A tyrosine on an exposed strand is the most distinctive residue of this site, which also takes in nearby loops and the first turns of two helices. The target is an alpha-isopropylmalate synthase regulatory domain-containing protein from Intestinimonas, possibly a single domain of it, and the binder is a 63-residue minibinder.

Target sequence: MDLIKKTRDENWEEEDWCKDRWMLQGYVVNSGSHISATANVSLCYNGDGMETVAFGIGPIEAAFHAIENIVQTGAQLVSYSIRSMSRGMDAQGQVEVQLEHDGNTITGVGLSTDIIEASIKAYLDGVNQILAK

Starting binder sequence: PLSEEERRELFARLYAYLEEKAGEGASQSEIDAAMLEFLAENDLTLIFGPDFGKFDPYVEENN

Computed backbone of the complex, before any changes:
Amino acid sequence: MDLIKKTRDENWEEEDWCKDRWMLQGYVVNSGSHISATANVSLCYNGDGMETVAFGIGPIEAAFHAIENIVQTGAQLVSYSIRSMSRGMDAQGQVEVQLEHDGNTITGVGLSTDIIEASIKAYLDGVNQILAK
Amino acid sequence: PLSEEERRELFARLYAYLEEKAGEGASQSEIDAAMLEFLAENDLTLIFGPDFGKFDPYVEENN
Repeated sequence: MDLIKKTRDENWEEEDWCKDRWMLQGYVVNSGSHISATANVSLCYNGDGMETVAFGIGPIEAAFHAIENIVQTGAQLVSYSIRSMSRGMDAQGQVEVQLEHDGNTITGVGLSTDIIEASIKAYLDGVNQILAK
Repeated sequence: PLSEEERRELFARLYAYLEEKAGEGASQSEIDAAMLEFLAENDLTLIFGPDFGKFDPYVEENN
């Protein structure tokens, strides 16, 4: 059983935290041999929390499916990339996703030492760009 | 610029390295750090296309 993470950020009041954008509150992923991965993802939008679970071949795909089940943009993932932002023990990973929506390609970016978190943030960044137009 | 063969070789080395770390009992955060360190040392970016889920870097088992 692989319980990886994690609660939402403690910085701001909730109404200011997710105003007019989808933000990650927390997630849990599970994976194991010979079984599909699952991701339970909790998001907020304008003070309203929404949470669901989805399956995927791996935990990151499962998380993207869970996000899309909540936000329902219809976007298509075209590209996923990871690179290191720095050297050393505290290096952060930068994840970029390219989403295709209505004939446009949108690039979302996320940063974290936790690659699954960075991936979720990147996807949400792309979603929020789609919704802002 | 790396040839296709050189890219495959680096990819195979990365995956072997990460498998070794996992077999030693490394935590997920240790595996993330090891991957990022490898990418930084080799000036690499991992890029996956639309079939990303099949090649998700954190798929624990085969297929």

All structures and effects here are computed by comparing predicted interfaces, and none is measured. Each variant is built on and compared with the parent, the best design up to that point. In the starting model, the binder's second helix lies against target Ile82 and Ile115, its short strand pairs with target residues Tyr80 to Ile82, and the following loop covers target Ile60.

## Variant 1: L39N/E61D

Binder Leu39, in the second helix, packs against target Ile82, while Glu61, in the terminal loop, has no stable partner. The predicted effect of L39N/E61D is unfavorable for binding, and the parent is kept. The variant cannot be placed with confidence. A polar amide probably suits the isoleucine less well than leucine does, though the substitutions are not tested separately.

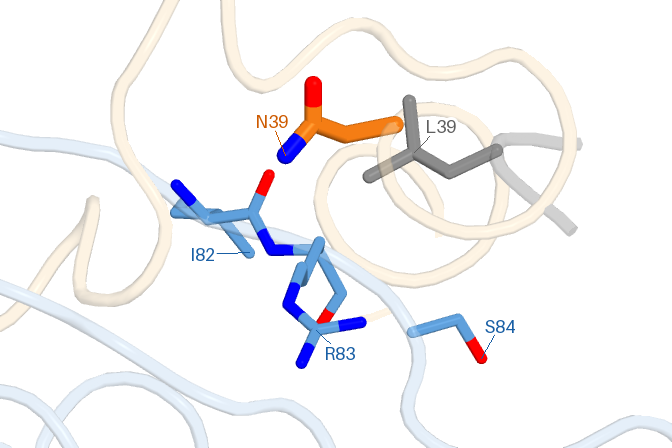
L39N near target Ile82, Arg83 and Ser84, with the variant laid onto the parent's pose, the old side chain gray, the new one orange and target residues blue. Here and below, any dashes link polar atoms that lie close in one sampled model; the text follows the consensus of the predictions, so the two can differ.

## Variant 2: I47T

Ile47, on the binder's strand, rests against target Ser81. I47T is predicted to make a tighter binder, and it becomes the parent. Thr47 hydrogen-bonds to Ser81, and binder Pro50 gains contact with target Val78. Threonine keeps the β-branched shape that strands favor while adding a hydroxyl, which plausibly suits a serine neighbor.

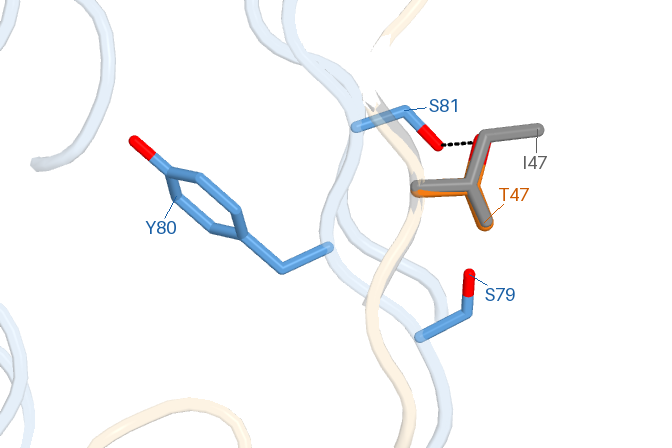
I47T beside target Ser79, Tyr80 and Ser81.

## Variant 3: T45Q

Binder Thr45, just before the strand, lies against target Arg83. The predicted outlook for T45Q is neutral, so the parent stays. Gln45 reaches target Ser81 as well as Arg83, while binder Gln28 loses target Ile4. Either polar side chain appears acceptable here.

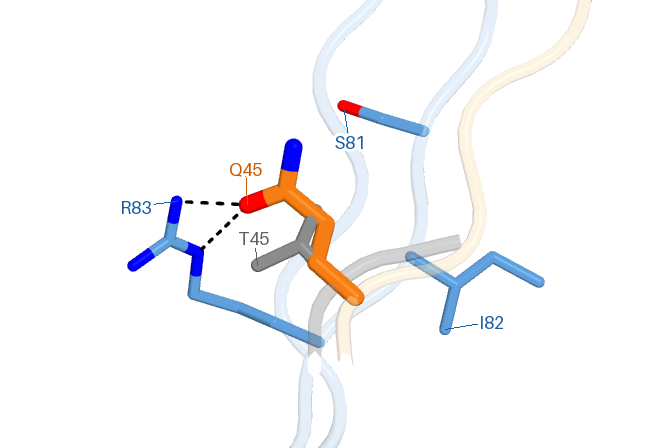
T45Q beside target Ser81, Ile82 and Arg83.

## Variant 4: Q28K/E41D

In the binder's second helix, Gln28 contacts target Ile4 and Glu41 grazes target Arg87. With Q28K/E41D, modelled binding improves, and both substitutions are carried forward. Lys28 forms a salt bridge with target Asp114 and packs against target Ile116. Asp41 has no stable partner in this model, and binder Tyr58 loses target Ile60 and Ile115. The lysine is the likelier contributor, since its positive charge may offset the repulsion between binder Asp32 and target Asp114.

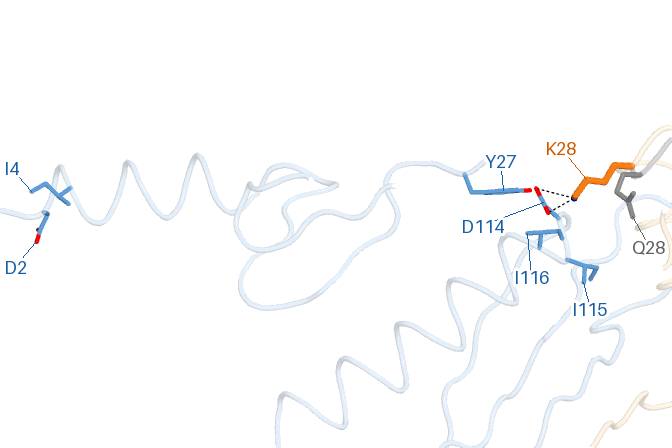
Q28K among target residues including Ile4, Asp114 and Ile116.

## Variant 5: E37D/F48V

Binder Glu37 only brushes target Met89, whereas Phe48 pairs its backbone with target Tyr80 and packs against that residue. The computed effect of E37D/F48V is strongly unfavorable, and it is discarded. Val48 keeps the backbone bond but loses the packing, and binder Asp56 leaves target Pro59. Asp37 bonds to the backbone of target Gly88, and the helix gains contacts with target Met89 and Ile82. Losing the aromatic ring beside Tyr80 may outweigh these gains.

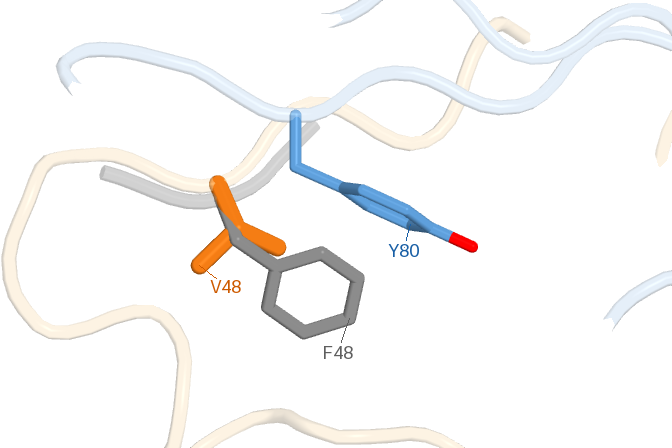
F48V beside target Tyr80.

## Variant 6: D32H/E60N

Binder Asp32 packs against target Ile115 and hydrogen-bonds to its backbone, despite the like charge of target Asp114 nearby. Binder Glu60 skims target Ser33. D32H/E60N is expected to give a much looser binder and is not retained. No reliable binding mode emerges. Carboxylates bond well to free backbone NH groups at the start of a helix, where Ile115 sits, and histidine may fill that role poorly.

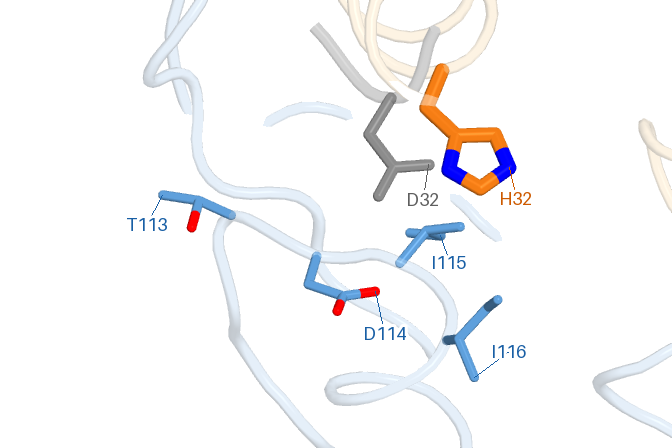
D32H near target Asp114, Ile115 and Ile116.

## Variant 7: A40Q/F52K/D56W/V59R

Binder Ala40 contacts target Arg87, and Phe52 nestles among target Ile60, Glu61, Phe64, Leu77 and Tyr80. Binder Asp56 bonds to target Ser31 and touches Pro59, while Val59 lies against target Ser31 and Gly32. The predicted outlook for these four substitutions is strongly negative, and the parent stands. The binder's position becomes uncertain. Putting lysine into a largely hydrophobic pocket is one plausible cause among several.

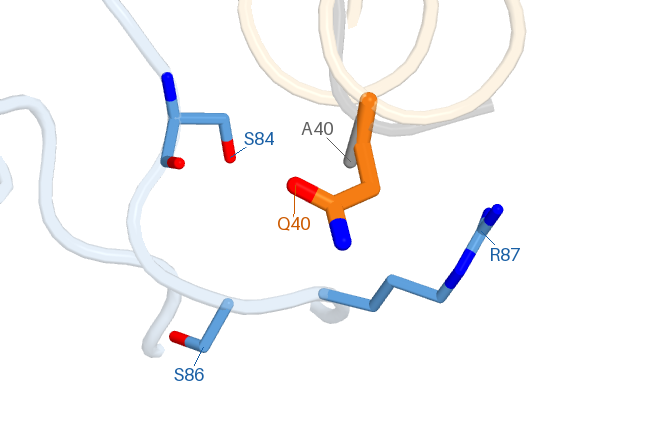
A40Q near target Ser84, Ser86 and Arg87.

## Variant 8: Y58K

Tyr58, in the binder's terminal loop, packs against target Pro59 and Ile116. When Y58K is introduced, predicted binding weakens, so the tyrosine stays. Lys58 makes no lasting contact. A flexible, charged side chain presumably covers these nonpolar residues less well than a flat ring.

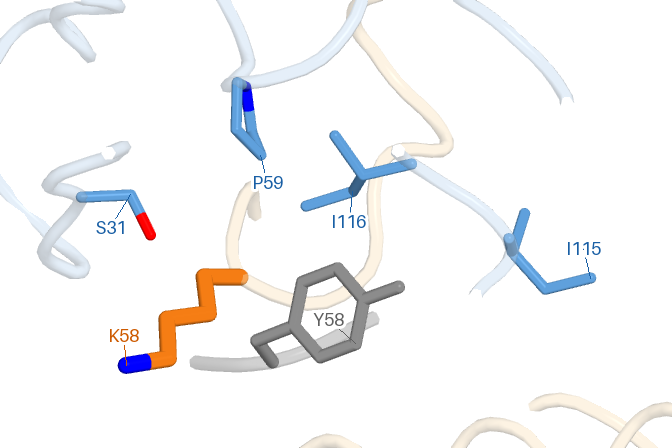
Y58K near target Ser31, Pro59, Ile115 and Ile116.

## Variant 9: M35F/E37N

In the binder's second helix, Met35 packs against target Ile115 and Glu37 lightly touches target Met89. The computed effect of M35F/E37N is favorable, giving a new parent. Phe35 keeps the Ile115 contact, while Asn37 lies against target Arg87 and bonds to the backbone of Gly88. Binder Ala33, Lys54 and Phe55 gain target Met89, Ile57 and Tyr80, respectively, although binder Lys28 loses target Ile116 and Tyr58 loses target Pro59. A firmer hydrophobic face, a better fit to the target loop, or both could be responsible.

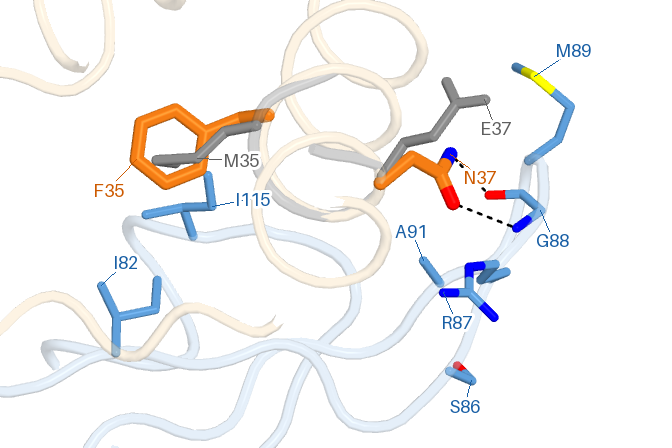
M35F and E37N with target residues including Ile82, Arg87, Gly88 and Ile115.

## Variant 10: K28A/F35M/N37E/F55L

Binder Lys28 pairs with target Asp114, Phe35 contacts target Ile115, Asn37 engages target Arg87 and Gly88, and Phe55 lies against target Ile60 and Tyr80. This set likely makes a far looser binder in the prediction and is dropped. Ala28, Glu37 and Leu55 have no stable partners, though Met35 touches target Ile82 and Ile115. Binder Gly53 also loses a backbone bond to target Gly58. Removing the salt bridge while undoing variant 9 could account for the decline.

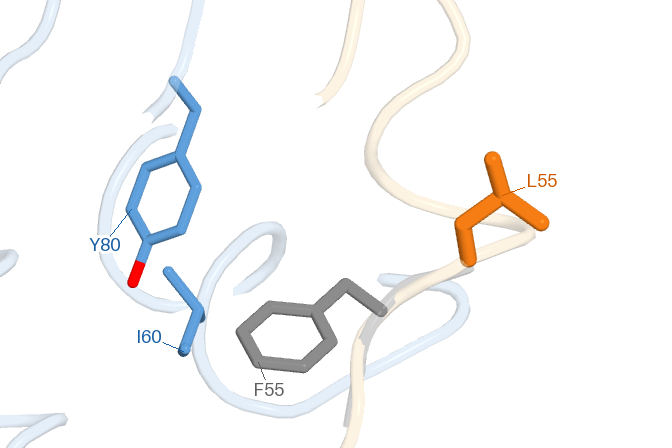
F55L near target Ile60 and Tyr80.

## Variant 11: E4P/L44E/K54G/F55L

Glu4, in the binder's first helix, has no stable target contact, and Leu44 grazes target Ile82 and Arg83. Binder Lys54 contacts target Ile57, and Phe55 contacts target Ile60 and Tyr80. The predicted outlook is positive, and all four substitutions enter the parent. Leu55 here retains both contacts, so leucine need not explain the result of variant 10. Pro4 and Glu44 engage no more than their predecessors, and Gly54 just reaches target Gly58 and Glu61. Binder Val59 gains target Ser31, while Leu39 loses target Arg83. Glycine may ease the loop's turn, but the contacts offer no clear explanation.

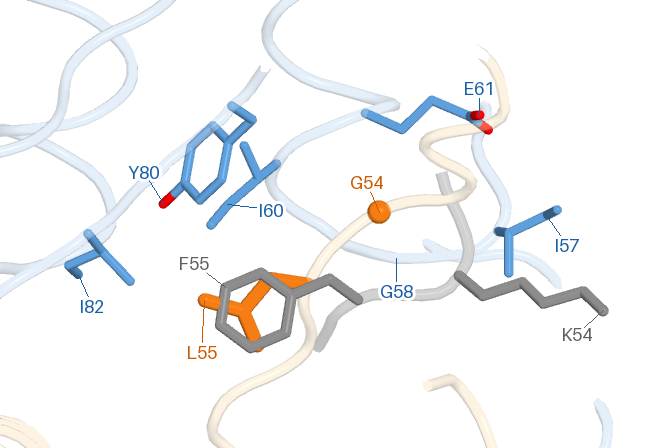
K54G and F55L with target residues including Ile57, Gly58, Ile60 and Tyr80.

## Variant 12: G23A/N37D/T47I/G53R

Binder Gly23 has no stable partner, Asn37 engages target Arg87 and Gly88, Thr47 touches target Ser81, and Gly53 skirts target Ile57, Gly58 and Glu61. With these substitutions, modelled binding weakens sharply, and the parent is unchanged. Asp37 keeps the Gly88 backbone bond but loses the packing, Ile47 still touches Ser81, Arg53 meets Ile57, and Ala23 remains unengaged. Binder Leu36, Pro57 and Asn62 also lose contacts. Reversing I47T may contribute, as may replacing a flexible loop glycine.

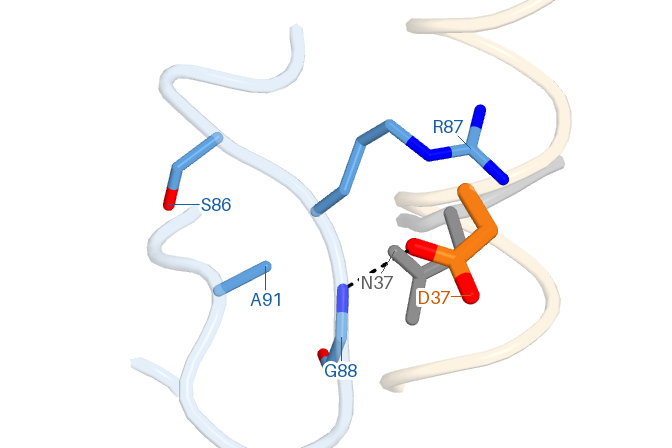
N37D near target Ser86, Arg87, Gly88 and Ala91.

## Variant 13: K28W/D32I/F52M/V59Y

Binder Lys28 and Asp32 engage target Asp114 and Ile115, Phe52 occupies the pocket beside target Tyr80, and Val59 lies along target Ser31 to Ser33. The predicted effect of replacing all four is strongly unfavorable, and none is kept. The model finds no convincing placement. Tryptophan cannot form the salt bridge, nor isoleucine the side-chain hydrogen bond, so several anchors are probably lost together.

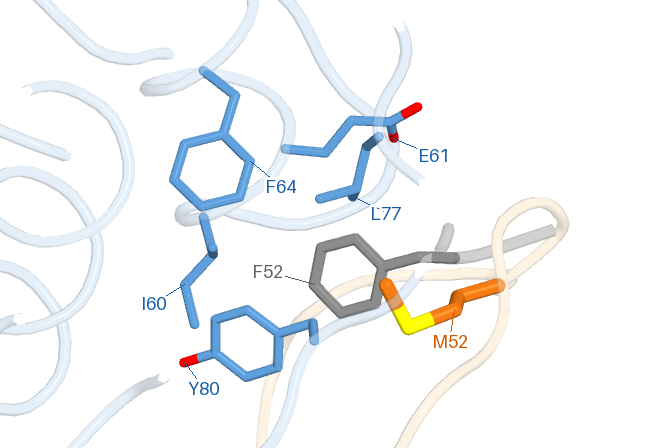
F52M among target Ile60, Glu61, Phe64, Leu77 and Tyr80.

## Variant 14: D43N

Asp43, in the loop after the binder's second helix, has no stable target contact. D43N is expected to bind neither more tightly nor more loosely, and the parent remains. Asn43 is equally unengaged, suggesting that this charge matters little to the interface.

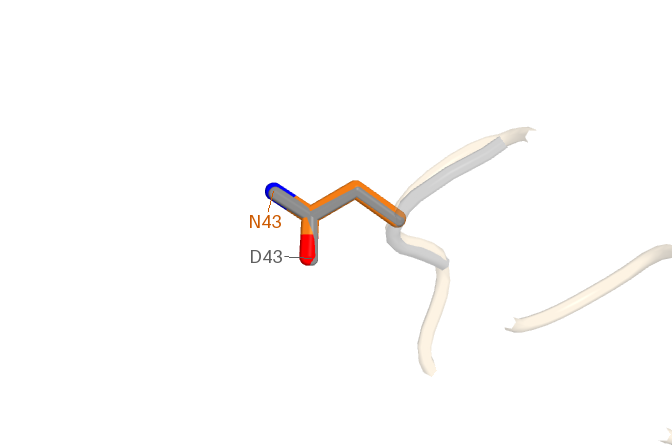
D43N, with no target residue close enough to be drawn.

## Variant 15: D41N

In the current parent, binder Asp41 forms a salt bridge with target Arg87. The computed outlook for D41N is neutral, so aspartate is retained. Asn41 hydrogen-bonds to the same arginine, and an uncharged polar partner appears sufficient.

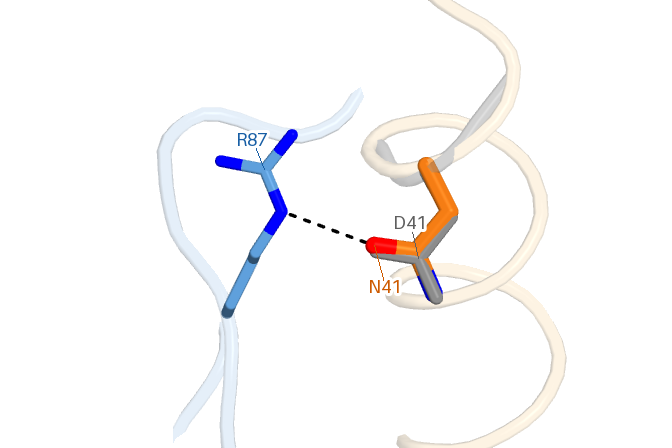
D41N beside target Arg87.

## Variant 16: L36I/N37R/F52G/D56E

Binder Leu36 sits among target Ile82, Ser84, Ala91, Gln92, Gly93 and Ile115, and Asn37 engages target Arg87 and Gly88. Binder Phe52 fills its pocket, and Asp56 contacts target Ser31 and Pro59. When all four are substituted, predicted binding falls steeply, and the variant is set aside. Its pose is unresolved. Glycine would empty the pocket and Arg37 could repel target Arg87, but their shares cannot be separated.

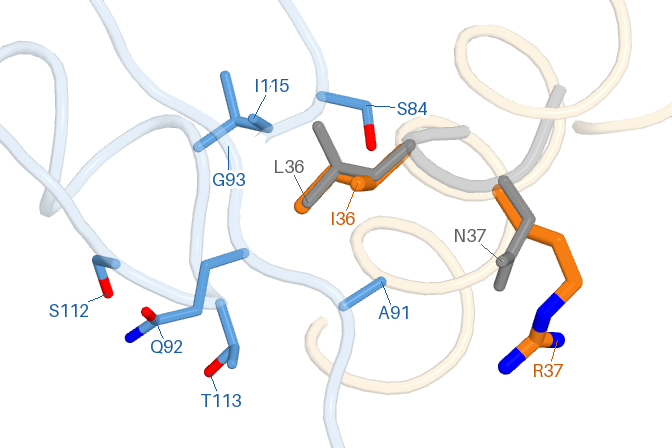
L36I and N37R with target residues including Ser84, Ala91, Gln92, Gly93 and Ile115.

## Variant 17: R8D/G49E

Arg8, in the binder's first helix, has no stable target partner, and Gly49, just after the strand, brushes target Val78. The modelled effect of R8D/G49E is strongly unfavorable, so the parent is kept. Neither position changes its contacts, but binder Pro57 loses target Ile115 and Asn62 loses its bond to target Gly32, while Leu39 gains target Arg83. The cause is unclear and may lie in the binder's own conformation.

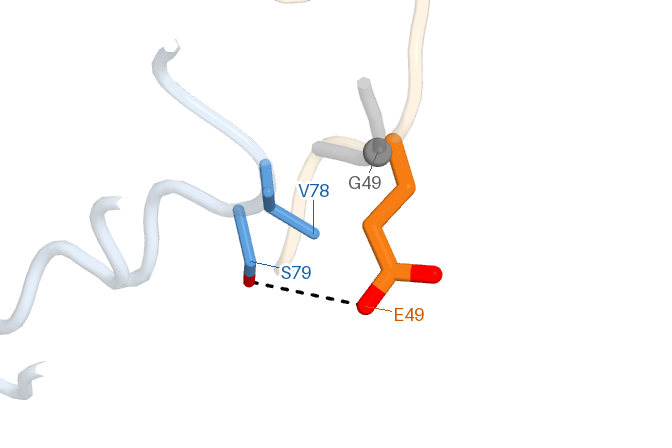
G49E near target Val78 and Ser79.

## Variant 18: R7Q/E60D

Neither binder Arg7, in the first helix, nor Glu60, in the terminal loop, holds a stable target contact. R7Q/E60D is predicted to make a much looser binder and is not adopted. Gln7 stays unengaged, Asp60 grazes target Ser33, and binder Tyr58 gains target Ile4. Binder Asp32 loses its bond to target Ile115, and Val59 and Glu61 leave target Ser31 and Ser33. These losses suggest an indirect shift, which the substitutions do not readily explain.

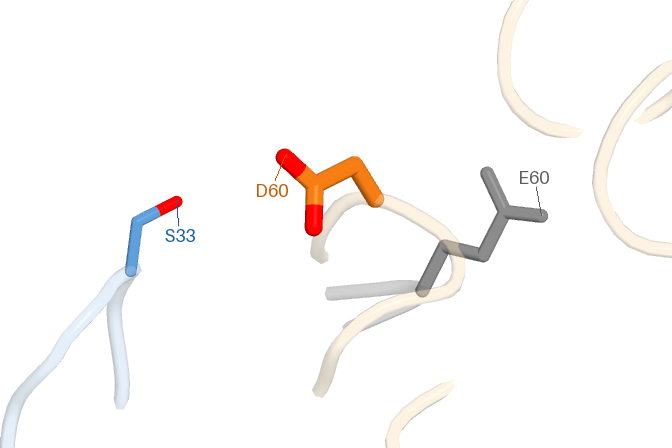
E60D near target Ser33.

## Variant 19: S29A/F52P

Binder Ser29 has no stable partner, while Phe52 packs against target Ile60, Phe64, Leu77 and Tyr80. The predicted outlook for S29A/F52P is strongly negative, and the parent stands. Ala29 is likewise unengaged, and Pro52 keeps the pocket contacts except Leu77. Binder Pro50 and Asp51 gain target Ser79 and Leu77, but Asp32, Glu61 and Asn62 lose their links to target Ile115, Ser33 and Gly32. Proline may underfill the pocket and redirect the loop.

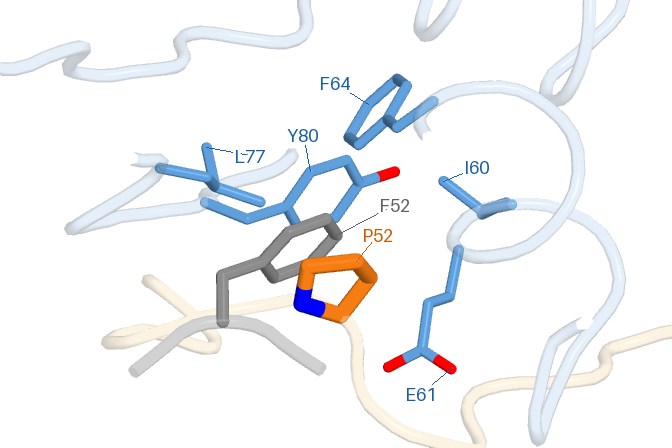
F52P among target Ile60, Phe64, Leu77 and Tyr80, with the parent laid onto the variant's pose.

## Final design and target preferences

The best design is variant 11, which carries E4P/Q28K/M35F/E37N/E41D/L44E/I47T/K54G/F55L. Its interface is confidently modelled, and it is predicted to bind far better than the starting design.

Final binder sequence: PLSPEERRELFARLYAYLEEKAGEGASKSEIDAAFLNFLADNDETLTFGPDFGGLDPYVEENN

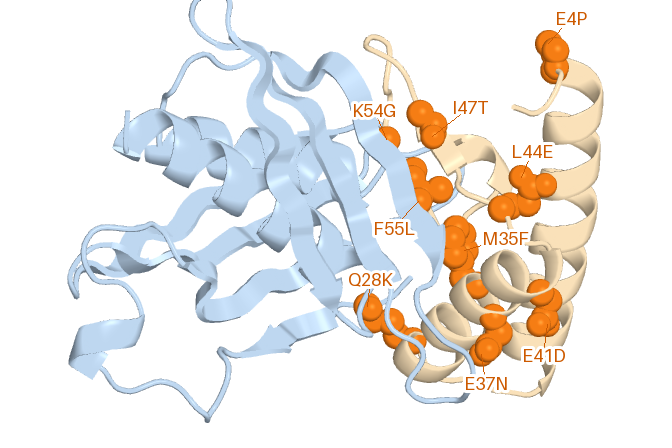
The final complex, with the target pale blue, the binder pale orange and side chains that differ from the start as orange spheres.

The predictions favor a hydrophobic helix face, formed by binder Phe35, Leu36 and Leu39, over target Ile82 and Ile115. Around it they favor polar partners: binder Lys28 for target Asp114, Asp32 for the target Ile115 backbone, Asn37 for target Arg87 and Gly88, and aspartate or asparagine at binder position 41 for Arg87.

Binder Leu46 and Phe48 pair with the target strand, with threonine between them preferred to isoleucine opposite target Ser81. Binder Phe48, Phe52 and Leu55 surround target Tyr80, with Phe52 also reaching target Ile60, Phe64 and Leu77. Binder Tyr58 is preferred to lysine near target Ile116, and the terminal loop lies along target Ser31 to Ser33. Binder positions 43 and 45 tolerate the polar exchanges tried.

The predictions argue against replacing binder Phe52 or Asp32, shrinking Phe48, making Leu39 polar, or altering the loop glycines at 49 and 53. They also caution against assuming that binder Arg7, Arg8 or Glu60 is free to change for lack of stable target contacts. These warnings all come from combined substitutions, so they are less certain than the preferences for Thr47 and Tyr58, which are tested alone.